Biochemist: The target is the Bro-N domain-containing protein from Pseudomonadota.
Target sequence: MATDLIPFSFDSLAVRTFADDAGEPWFCAKDVCDVLGYVNDSDAIKKHCRTKGVAKRDSPTSSGVQALSFINEGNLYRLIIKSRKPEAERFESWVCDESG
Starting binder sequence: DLEDFFESFLEIILFNPGLSERSAYILFALLMIANDEYADFMLEFLTKAREKLREFIHAVKNGGSEEEIEKVKRELREEFEELMREYEERQ

In silico complex, binder last:
């Protein structure tokens, strides 16, 4: 099954996602980087992500089908905590303070 | 709008039954960052609704009946709406 996921969007921002055969979520790296303020998604992936958590998928775009990079949840977390966004720091503190 | 955000979040959980509670929180953080205007509300929701959110995630993960999942989803939506209403009154 190709990527036929529900993008979650918020105003003008959207992050394309899909669930793999095991039910695990994958997130479009370019969309995530745009949200987090990384200028170059390939560079951010190289610096902060694990290779096992990166996959390429042919995906529909406004310009036709293109091979997009997707990251797993572990790599999403890595990008969030390295982003220096104030909201990411608040979330990290929440996780550390909540023992849940 | 904030209701669209919440519905998208619920759909992601429903479509990803292998999603752990921790992974759901990480996804919620991304959505918080996508709309920084609502970050305070979103953290309040996570804090106050954590038990109900956990129930929803576990019901989906454990293959709960459609009726069970819809009941917990409805309860979580009601809590979200009440917290949103209270938050907006304070603004």
């Amino acid at each position: 099954m190709a990527t036929d996921l529900i993008p979650f969007s918020f105003d003008s921002l959207a992050v394309r996602t899909f669930a793999d055969d095991a039910g695990e979520p994958w997130f479009c790296a370019k969309d995530v980087c745009d949200v987090l303020g990384y200028v170059n998604d390939s560079d951010a992936i190289k610096k902060h992500c694990r290779t096992k958590g990166v996959a390429k998928r042919d995906s529909p775009t406004s310009s036709g089908v293109q091979a997009l990079s997707f990251i797993n949840e572990g790599n999403l977390y890595r990008l969030i905590i390295k982003s220096r966004k104030p909201e990411a720091e608040r979330f990290e503190s929440w996780v550390c303070d909540e023992s849940g | 709008d904030l209701e669209d955000f919440f519905e998208s979040f619920l759909e992601i959980i429903l479509f990803n039954p292998g999603l752990s509670e921790r992974s759901a929180y990480i996804l919620f953080a991304l959505l918080m960052i996508a709309n920084d205007e609502y970050a305070d509300f979103m953290l309040e929701f996570l804090t106050k609704a954590r038990e109900k959110l956990r129930e929803f995630i576990h019901a989906v993960k454990n293959g709960g009946s459609e009726e069970e999942i819809e009941k917990v989803k409805r309860e979580l939506r009601e809590e979200f709406e009440e917290l949103m209403r209270e938050y907006e009154e304070r603004q």
Every structure and every change in binding discussed here is computed, read from a structure prediction model's own scoring of each interface, and none of it is measured.

Biochemist: What's the binding verdict on p.Phe5Pro + p.Asn16Phe, one swap in helix 1 and one in the loop after it?

Structural biologist: Favorable: stronger predicted binding, by a clear step. The starting sequence isn't placed reliably on the target, so it offers no trustworthy contacts to compare. In the variant, the binder's Pro5 rests on the target's Phe10, and Phe16 covers Phe18, Ala19 and Pro25. A large aromatic probably suits that nonpolar patch better than a polar asparagine, though the two swaps aren't separated. Both carry forward into the parent sequence.

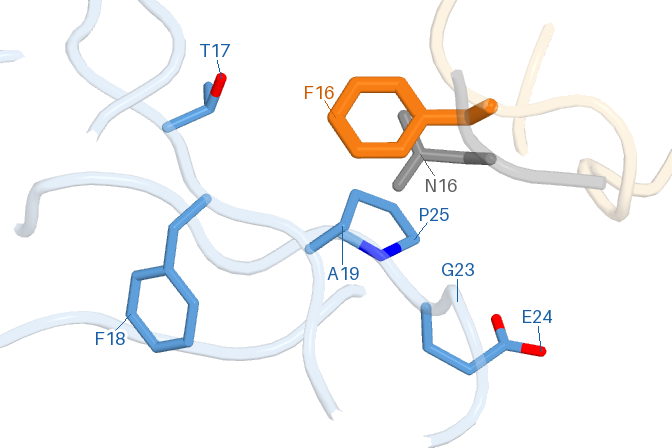
Close-up of p.Asn16Phe, with the old side chain in gray, the new one in orange and target residues, including Phe18, Ala19 and Pro25, in blue. Each close-up shows one of several predicted models, with close polar atoms joined by dashes; the discussion ignores those that don't recur across predictions.

Biochemist: Verdict on p.Ile12Leu + p.Arg22Asp, in helices 1 and 2?

Structural biologist: Detrimental, and the predicted loss is large. In the parent sequence, Ile12 sits against the target's Phe8, while Arg22 makes only light contact with Glu73 and Tyr77. The model can't place the variant dependably, so no new contacts can be read. Asp22 would bring a negative charge towards the acidic Glu73, a likely problem, but the pair doesn't show which swap does the damage. The parent stays as it is.

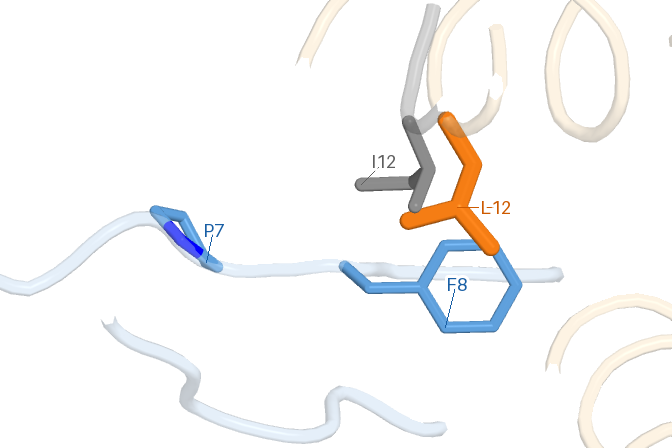
Close-up of p.Ile12Leu with the target's Pro7 and Phe8.

Biochemist: Is the p.Met32Val + p.Arg50Thr variant, changed in helices 2 and 3, going to bind the target worse?

Structural biologist: Yes, far worse, according to the prediction. Met32 lies against the target's Glu87 and Phe91. The Arg50 side chain hydrogen-bonds to the backbone of Glu98 and also touches Ser99. With the variant, the predicted pose is no longer dependable. Both replacements are shorter, so lost reach is a plausible cause, shared between them in unknown proportion. Neither swap is kept.

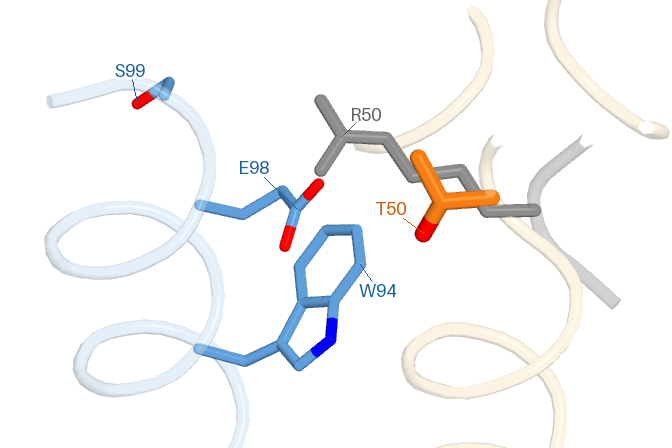
Close-up of p.Arg50Thr with the target's Trp94, Glu98 and Ser99.

Biochemist: For my report I need a short answer: what is the expected effect of p.Phe15Ile + p.Leu31Tyr on binding? The first is in helix 1, the second in helix 2.

Structural biologist: Expected to diminish binding, severely. In the parent sequence, Phe15 contacts the target's Ile6 and Leu31 contacts Phe10. The variant gives no trustworthy pose, so the fate of those contacts is unknown. Tyrosine is bulkier than leucine and brings a polar hydroxyl, which may not suit the space beside Phe10, but Ile15 could share the blame. The parent is unchanged.

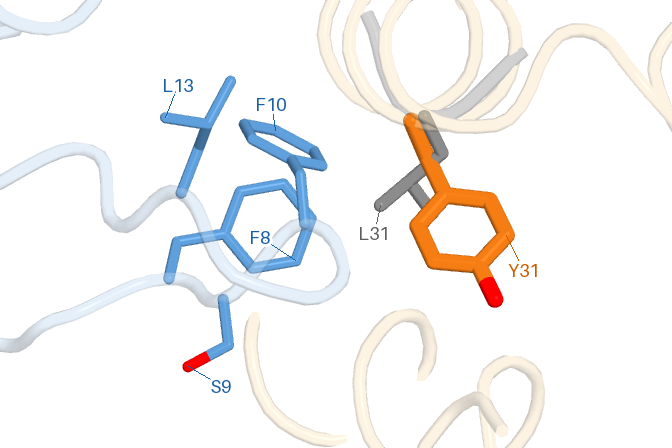
Close-up of p.Leu31Tyr with the target's Phe8, Ser9, Phe10 and Leu13.

Biochemist: What's the binding verdict on p.Met32Phe + p.Leu46Glu, in helices 2 and 3?

Structural biologist: Unfavorable: much weaker predicted binding. Met32 touches the target's Glu87 and Phe91, and Leu46 lies on Trp94. The model loses confidence in where the variant sits. Putting a charged glutamate where leucine meets an aromatic ring is the more obvious liability, but that is an inference, since Phe32 isn't tested alone. The parent sequence stands.

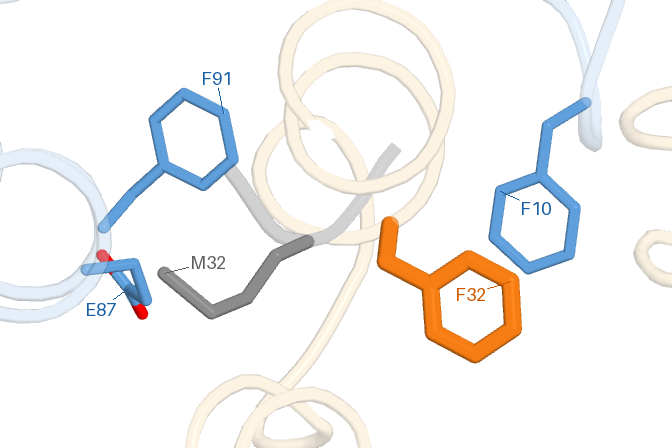
Close-up of p.Met32Phe with the target's Phe10, Glu87 and Phe91.

Biochemist: Verdict on p.Leu31Asn, a single swap in helix 2?

Structural biologist: Detrimental, with a large predicted loss. Nothing else changes here, so the loss belongs to this position. Leu31 meets the target's Phe10 in the parent sequence, and once asparagine replaces it the model has no dependable pose to offer. The likely reason is polarity: asparagine is a poor substitute for a greasy side chain beside a phenylalanine. Leu31 stays.

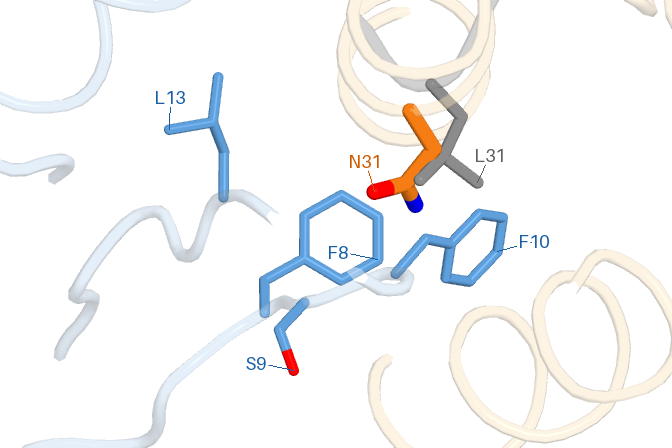
Close-up of p.Leu31Asn with the target's Phe8, Ser9, Phe10 and Leu13.

Biochemist: Is the p.Phe16His + p.Ile33Thr variant going to bind the target worse? Position 16 is in the first loop and 33 is in helix 2.

Structural biologist: Yes, far worse, as modelled. Phe16 covers the target's Phe18, Ala19 and Pro25. Ile33 has a wider set of neighbors: Val35, Leu36, Lys85, Glu87 and Ala88. The variant has no reliable placement. Both swaps put a more polar side chain where a nonpolar one makes contact, which probably hurts, though the share due to each is unknown. Neither is carried forward.

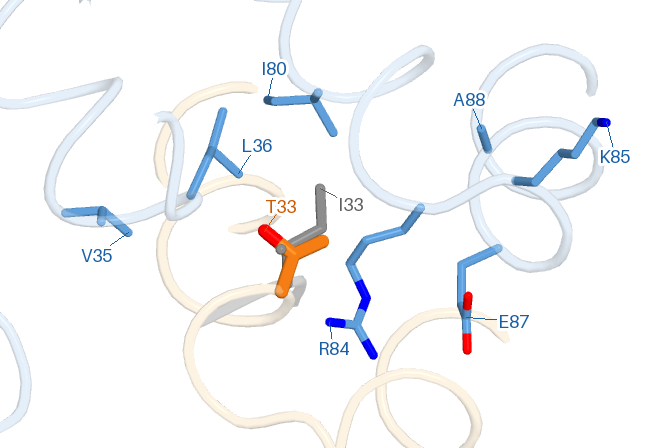
Close-up of p.Ile33Thr with target residues including Val35, Leu36, Lys85, Glu87 and Ala88.

Biochemist: For the report again, briefly: what is the expected effect of p.Pro5Met + p.Phe16Arg on binding, with one swap in helix 1 and one in the loop?

Structural biologist: Expected to diminish binding, by a wide margin. Pro5 contacts the target's Phe10, and Phe16 again covers Phe18, Ala19 and Pro25. The variant's pose can't be trusted. A charged arginine is an unlikely match for that nonpolar patch, so position 16 is the stronger suspect, but Met5 changes at the same time. The parent sequence keeps Pro5 and Phe16.

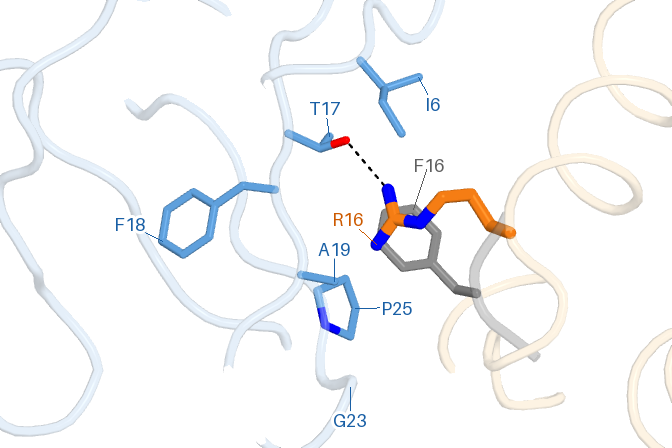
Close-up of p.Phe16Arg with target residues including Ile6, Phe18, Ala19 and Pro25.

Biochemist: What's the binding verdict on p.Leu30Ala, in helix 2?

Structural biologist: Unfavorable: much weaker predicted binding, and this swap alone accounts for it. Leu30 presses against the target's Val35 and Leu36. With alanine there, the model no longer settles on a dependable pose. Alanine is nonpolar too, so the probable shortfall is size: it is too small to fill the space leucine occupies. Leu30 remains in the parent.

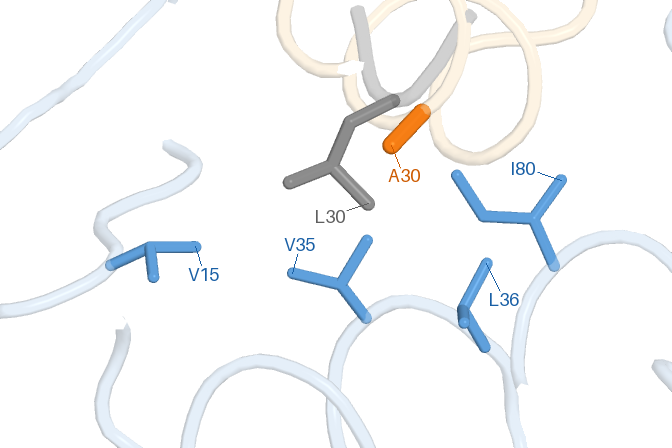
Close-up of p.Leu30Ala with the target's Val15, Val35, Leu36 and Ile80.

Biochemist: Verdict on p.Ala29Phe + p.Asn35Leu, in helix 2 and the loop that follows it?

Structural biologist: Detrimental: the predicted loss is clear, though not among the largest. Ala29 lies against the target's Phe91, while Asn35 makes only slight contact with Phe10. The variant has no confident placement. Phenylalanine is far bulkier than alanine and may crowd Phe91, but Leu35 can't be ruled out as a contributor. The parent sequence is retained.

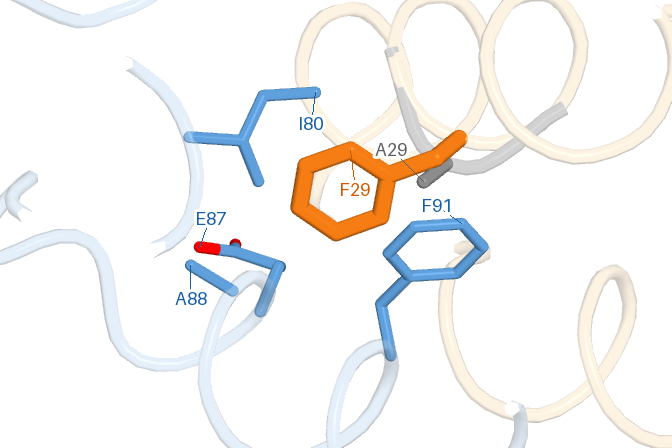
Close-up of p.Ala29Phe with the target's Ile80, Glu87, Ala88 and Phe91.

Biochemist: Is the p.Pro5Asn + p.Phe15Ser variant, with both swaps in helix 1, going to bind the target worse?

Structural biologist: No, about equally, by the prediction. Asn5 keeps the contact with the target's Phe10 and adds hydrogen bonds to Asp11, at both its backbone and its side chain. Ser15 still touches Ile6, and the binder's Phe16 now reaches Ile6 and Thr17. Against that, Ile33 loses Glu87, and Arg50 loses its hydrogen bond to the Glu98 backbone. These gains and losses may roughly cancel. With no improvement, the parent keeps Pro5 and Phe15.

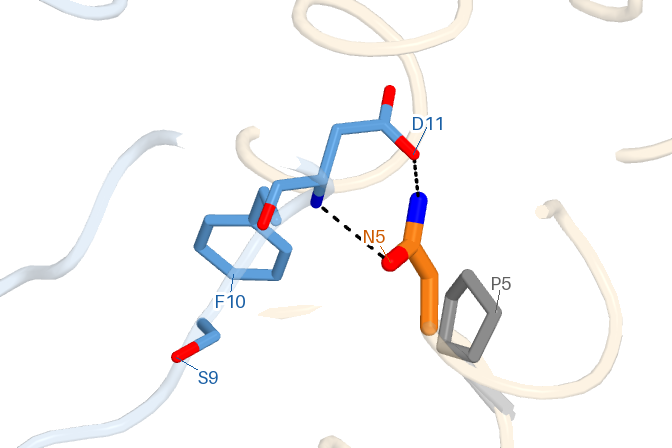
Close-up of p.Pro5Asn with the target's Ser9, Phe10 and Asp11.

Biochemist: A short answer for the report: what is the expected effect of p.Ile26Leu, in helix 2, on binding?

Structural biologist: Expected to enhance binding, clearly. Ile26 already contacts the target's Glu73, Leu76 and Tyr77. Leu26 holds all three and adds Ile80 and Phe91. Nearby, Ser20 gains a hydrogen bond to Glu73 and Arg22 now lies against the same residue, while Phe16 picks up Thr17. The two side chains are equally greasy and equal in size, so leucine's different branching probably lets it reach more of this surface. Leu26 joins the parent sequence.

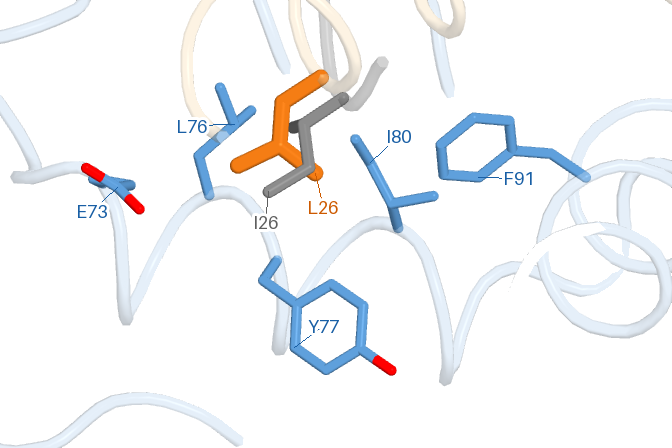
Close-up of p.Ile26Leu with the target's Glu73, Leu76, Tyr77, Ile80 and Phe91.

Biochemist: What's the binding verdict on p.Asp40Trp, in helix 3?

Structural biologist: Unfavorable: much weaker predicted binding. Asp40 forms a salt bridge with the target's Arg90. Trp40 still lies against Arg90, but it carries no charge to pair with it, and that is the likeliest source of the loss. Two contacts elsewhere also go: Phe16 with Pro25, and Arg50 with Trp94. Asp40 stays in the parent.

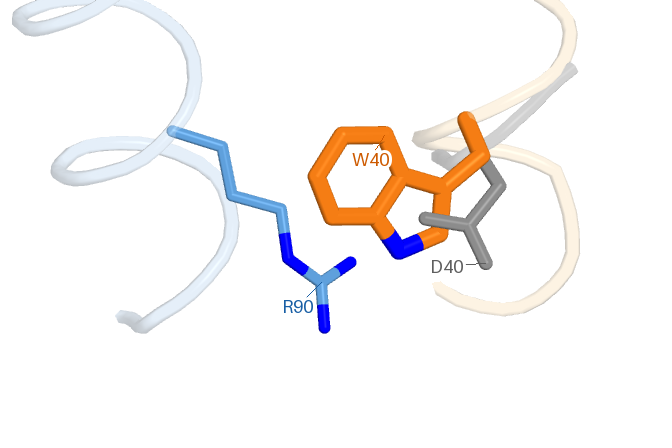
Close-up of p.Asp40Trp with the target's Arg90.

Biochemist: Verdict on p.Leu27Ala, in helix 2?

Structural biologist: Detrimental, and heavily so in the prediction. Leu27 sits between two aromatic residues of the target, touching both Phe8 and Phe27. The alanine variant can't be positioned with confidence. As the only swap, it shows that this position matters, and the probable reason is the small side chain, which leaves much less surface to meet the two rings. The parent sequence keeps Leu27.

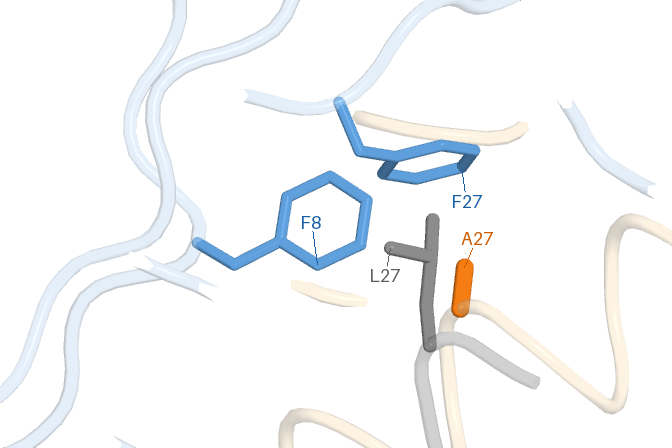
Close-up of p.Leu27Ala with the target's Phe8 and Phe27.

Biochemist: Is the p.Leu27Arg + p.Leu43Ser variant, changed in helices 2 and 3, going to bind the target worse?

Structural biologist: Yes, far worse, the model predicts. Leu27 contacts the target's Phe8 and Phe27, and Leu43 contacts Arg90 and Trp94. The variant yields no dependable pose. Arginine puts a charge among aromatic rings and serine is small and polar, so both swaps probably weaken nonpolar contact. How the loss divides between them can't be said. Both leucines are kept.

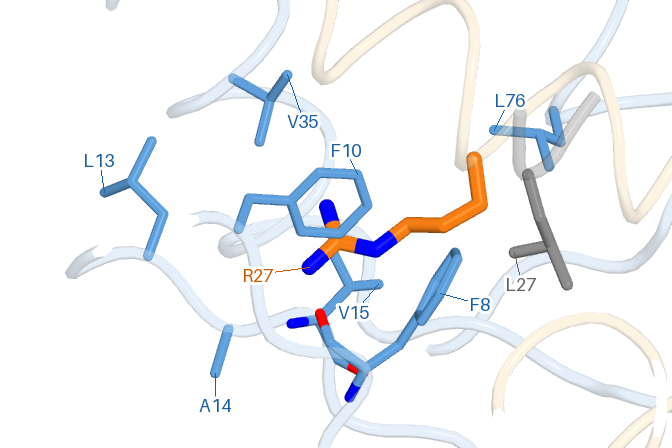
Close-up of p.Leu27Arg, with the variant laid onto the earlier design's pose, near target residues including Phe8, Phe10, Leu13 and Val35.

Biochemist: Briefly, for the report: what is the expected effect of p.Phe9Trp + p.Leu43Gln on binding, in helices 1 and 3?

Structural biologist: Expected to diminish binding, by a large margin. This time the new contacts are readable. Trp9 still lies on the target's Phe8, as Phe9 does. Gln43 hydrogen-bonds to Arg90 but gives up Trp94. Leu31 gains Phe8 and Leu13, Asn35 gains Phe10, and Met32 loses Glu87. The lost nonpolar contact with Trp94 may matter, yet the contacts don't fully explain so large a drop. The parent is unchanged.

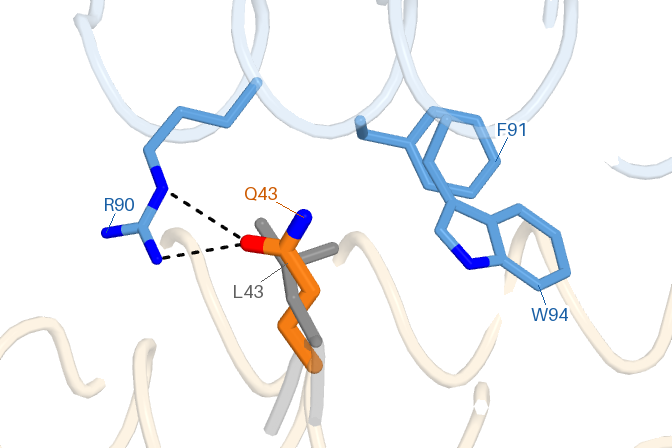
Close-up of p.Leu43Gln with the target's Arg90, Phe91 and Trp94.

Biochemist: What's the binding verdict on p.Leu30Trp + p.Asn35Glu, in helix 2 and the loop after it?

Structural biologist: Unfavorable: much weaker predicted binding. In the current parent, Leu30 contacts the target's Leu36, Leu76 and Ile80, and Asn35 grazes Phe10 and Asp11. The variant isn't placed reliably. Tryptophan is nonpolar enough for the site but probably too bulky, just as alanine seems too small there. Glu35 also changes, so the blame isn't settled. Neither swap is adopted.

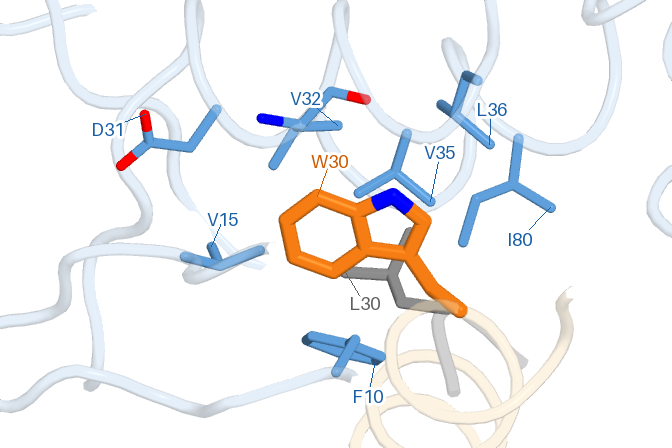
Close-up of p.Leu30Trp, with the variant laid onto the earlier design's pose, near target residues including Val32, Val35, Leu36 and Ile80.

Biochemist: Verdict on p.Ile12Phe, in helix 1?

Structural biologist: Beneficial, with a large predicted gain. Ile12 touches the target's Ile6 and Phe8. Phe12 keeps both and extends to Pro7 and Thr17. Some contacts lapse nearby, Phe15 with Ile6 and Phe16 with Thr17, but the balance is strongly positive. The larger aromatic side chain probably covers more of this strand surface. Phe12 enters the parent sequence.

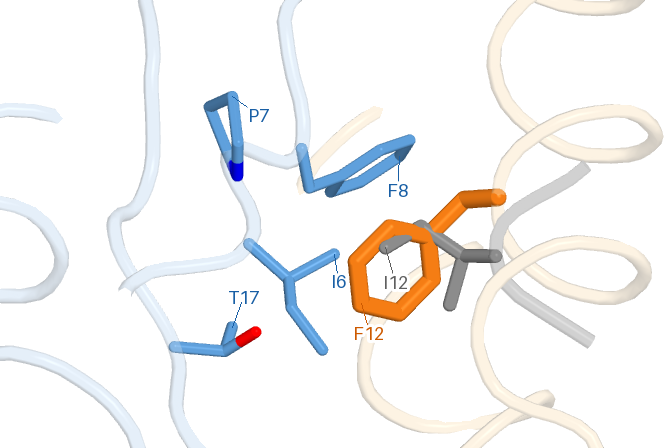
Close-up of p.Ile12Phe with the target's Ile6, Pro7, Phe8 and Thr17.

Biochemist: Is the p.Phe12Val + p.Phe15Ser variant, with both swaps in helix 1, going to bind the target worse?

Structural biologist: Yes, clearly worse, by the prediction. Val12 keeps only the target's Phe8, losing Ile6, Pro7 and Thr17. Ser15 contacts Ile6, which Phe15 only grazes. Phe16 gains Thr17, Tyr25 gains Phe91 and Leu30 gains Leu76, while Ala39 loses Glu87. The smaller valine is the likelier culprit, because serine at 15 costs nothing overall when paired with Asn5 in an earlier parent. That remains an inference. The parent stays.

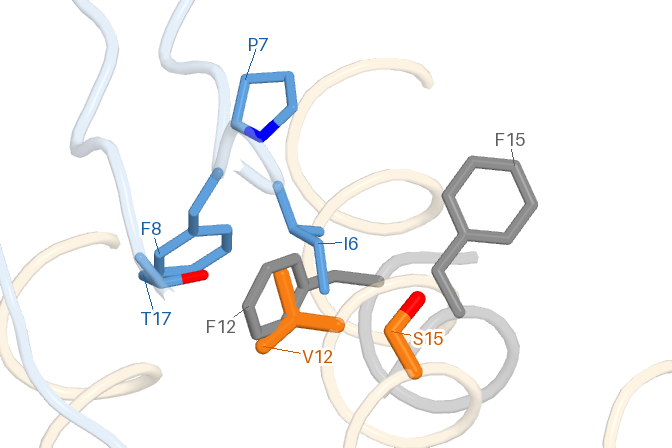
Close-up of p.Phe12Val + p.Phe15Ser with the target's Ile6, Pro7, Phe8 and Thr17.

Biochemist: Which sequence is the overall best?

Structural biologist: The p.Ile12Phe variant. Relative to the starting sequence it carries p.Phe5Pro + p.Ile12Phe + p.Asn16Phe + p.Ile26Leu, and its predicted binding is far stronger, with a confidently modelled interface.
Final binder sequence: DLEDPFESFLEFILFFPGLSERSAYLLFALLMIANDEYADFMLEFLTKAREKLREFIHAVKNGGSEEEIEKVKRELREEFEELMREYEERQ

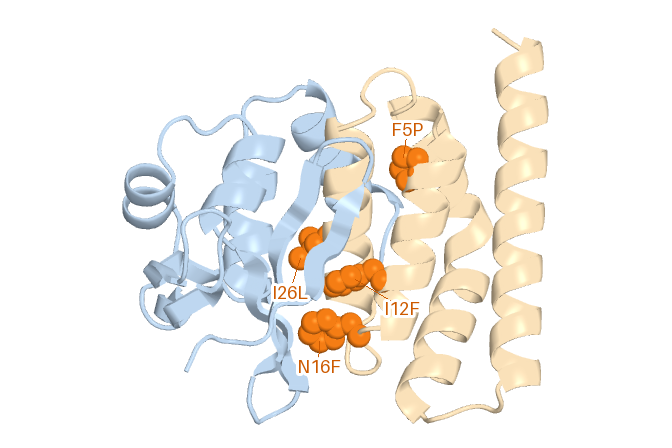
The whole final complex, with the target in pale blue, the binder in pale orange and the side chains that differ from the start as orange spheres.

Biochemist: So what does this target want from a binder?

Structural biologist: The predictions favor a mostly nonpolar face with a few well-placed charges. The firmest lessons come from single swaps. Position 12 favors phenylalanine, which spans the target's Ile6, Pro7, Phe8 and Thr17. Position 26 favors leucine over isoleucine, against Leu76, Tyr77, Ile80 and Phe91. Leucine is also the side chain to keep at 27, 30 and 31: alanine fails at 27 and 30, and asparagine fails at 31. At position 40, aspartate pairs with the target's Arg90, and tryptophan is no substitute.

Other lessons are less certain, because the swaps come in pairs. Phe16 seems to suit the patch formed by Phe18, Ala19 and Pro25, since both variants that replace it with histidine or arginine fall sharply. Met32, Ile33, Leu43 and Leu46 also look worth keeping as nonpolar contacts. Arg22 forms a salt bridge with the target's Glu73 in the final model, so an acidic residue there looks unwise. Arg50 appears useful near Trp94. Positions 5 and 15 look more forgiving, as Asn5 and Ser15 together leave predicted binding about level.

What to avoid, then, is polar or charged side chains in the nonpolar contacts, alanine where leucine fills space, and probably extra bulk at 29 and 30. Whether any of these sequences really binds remains unknown until it is tested.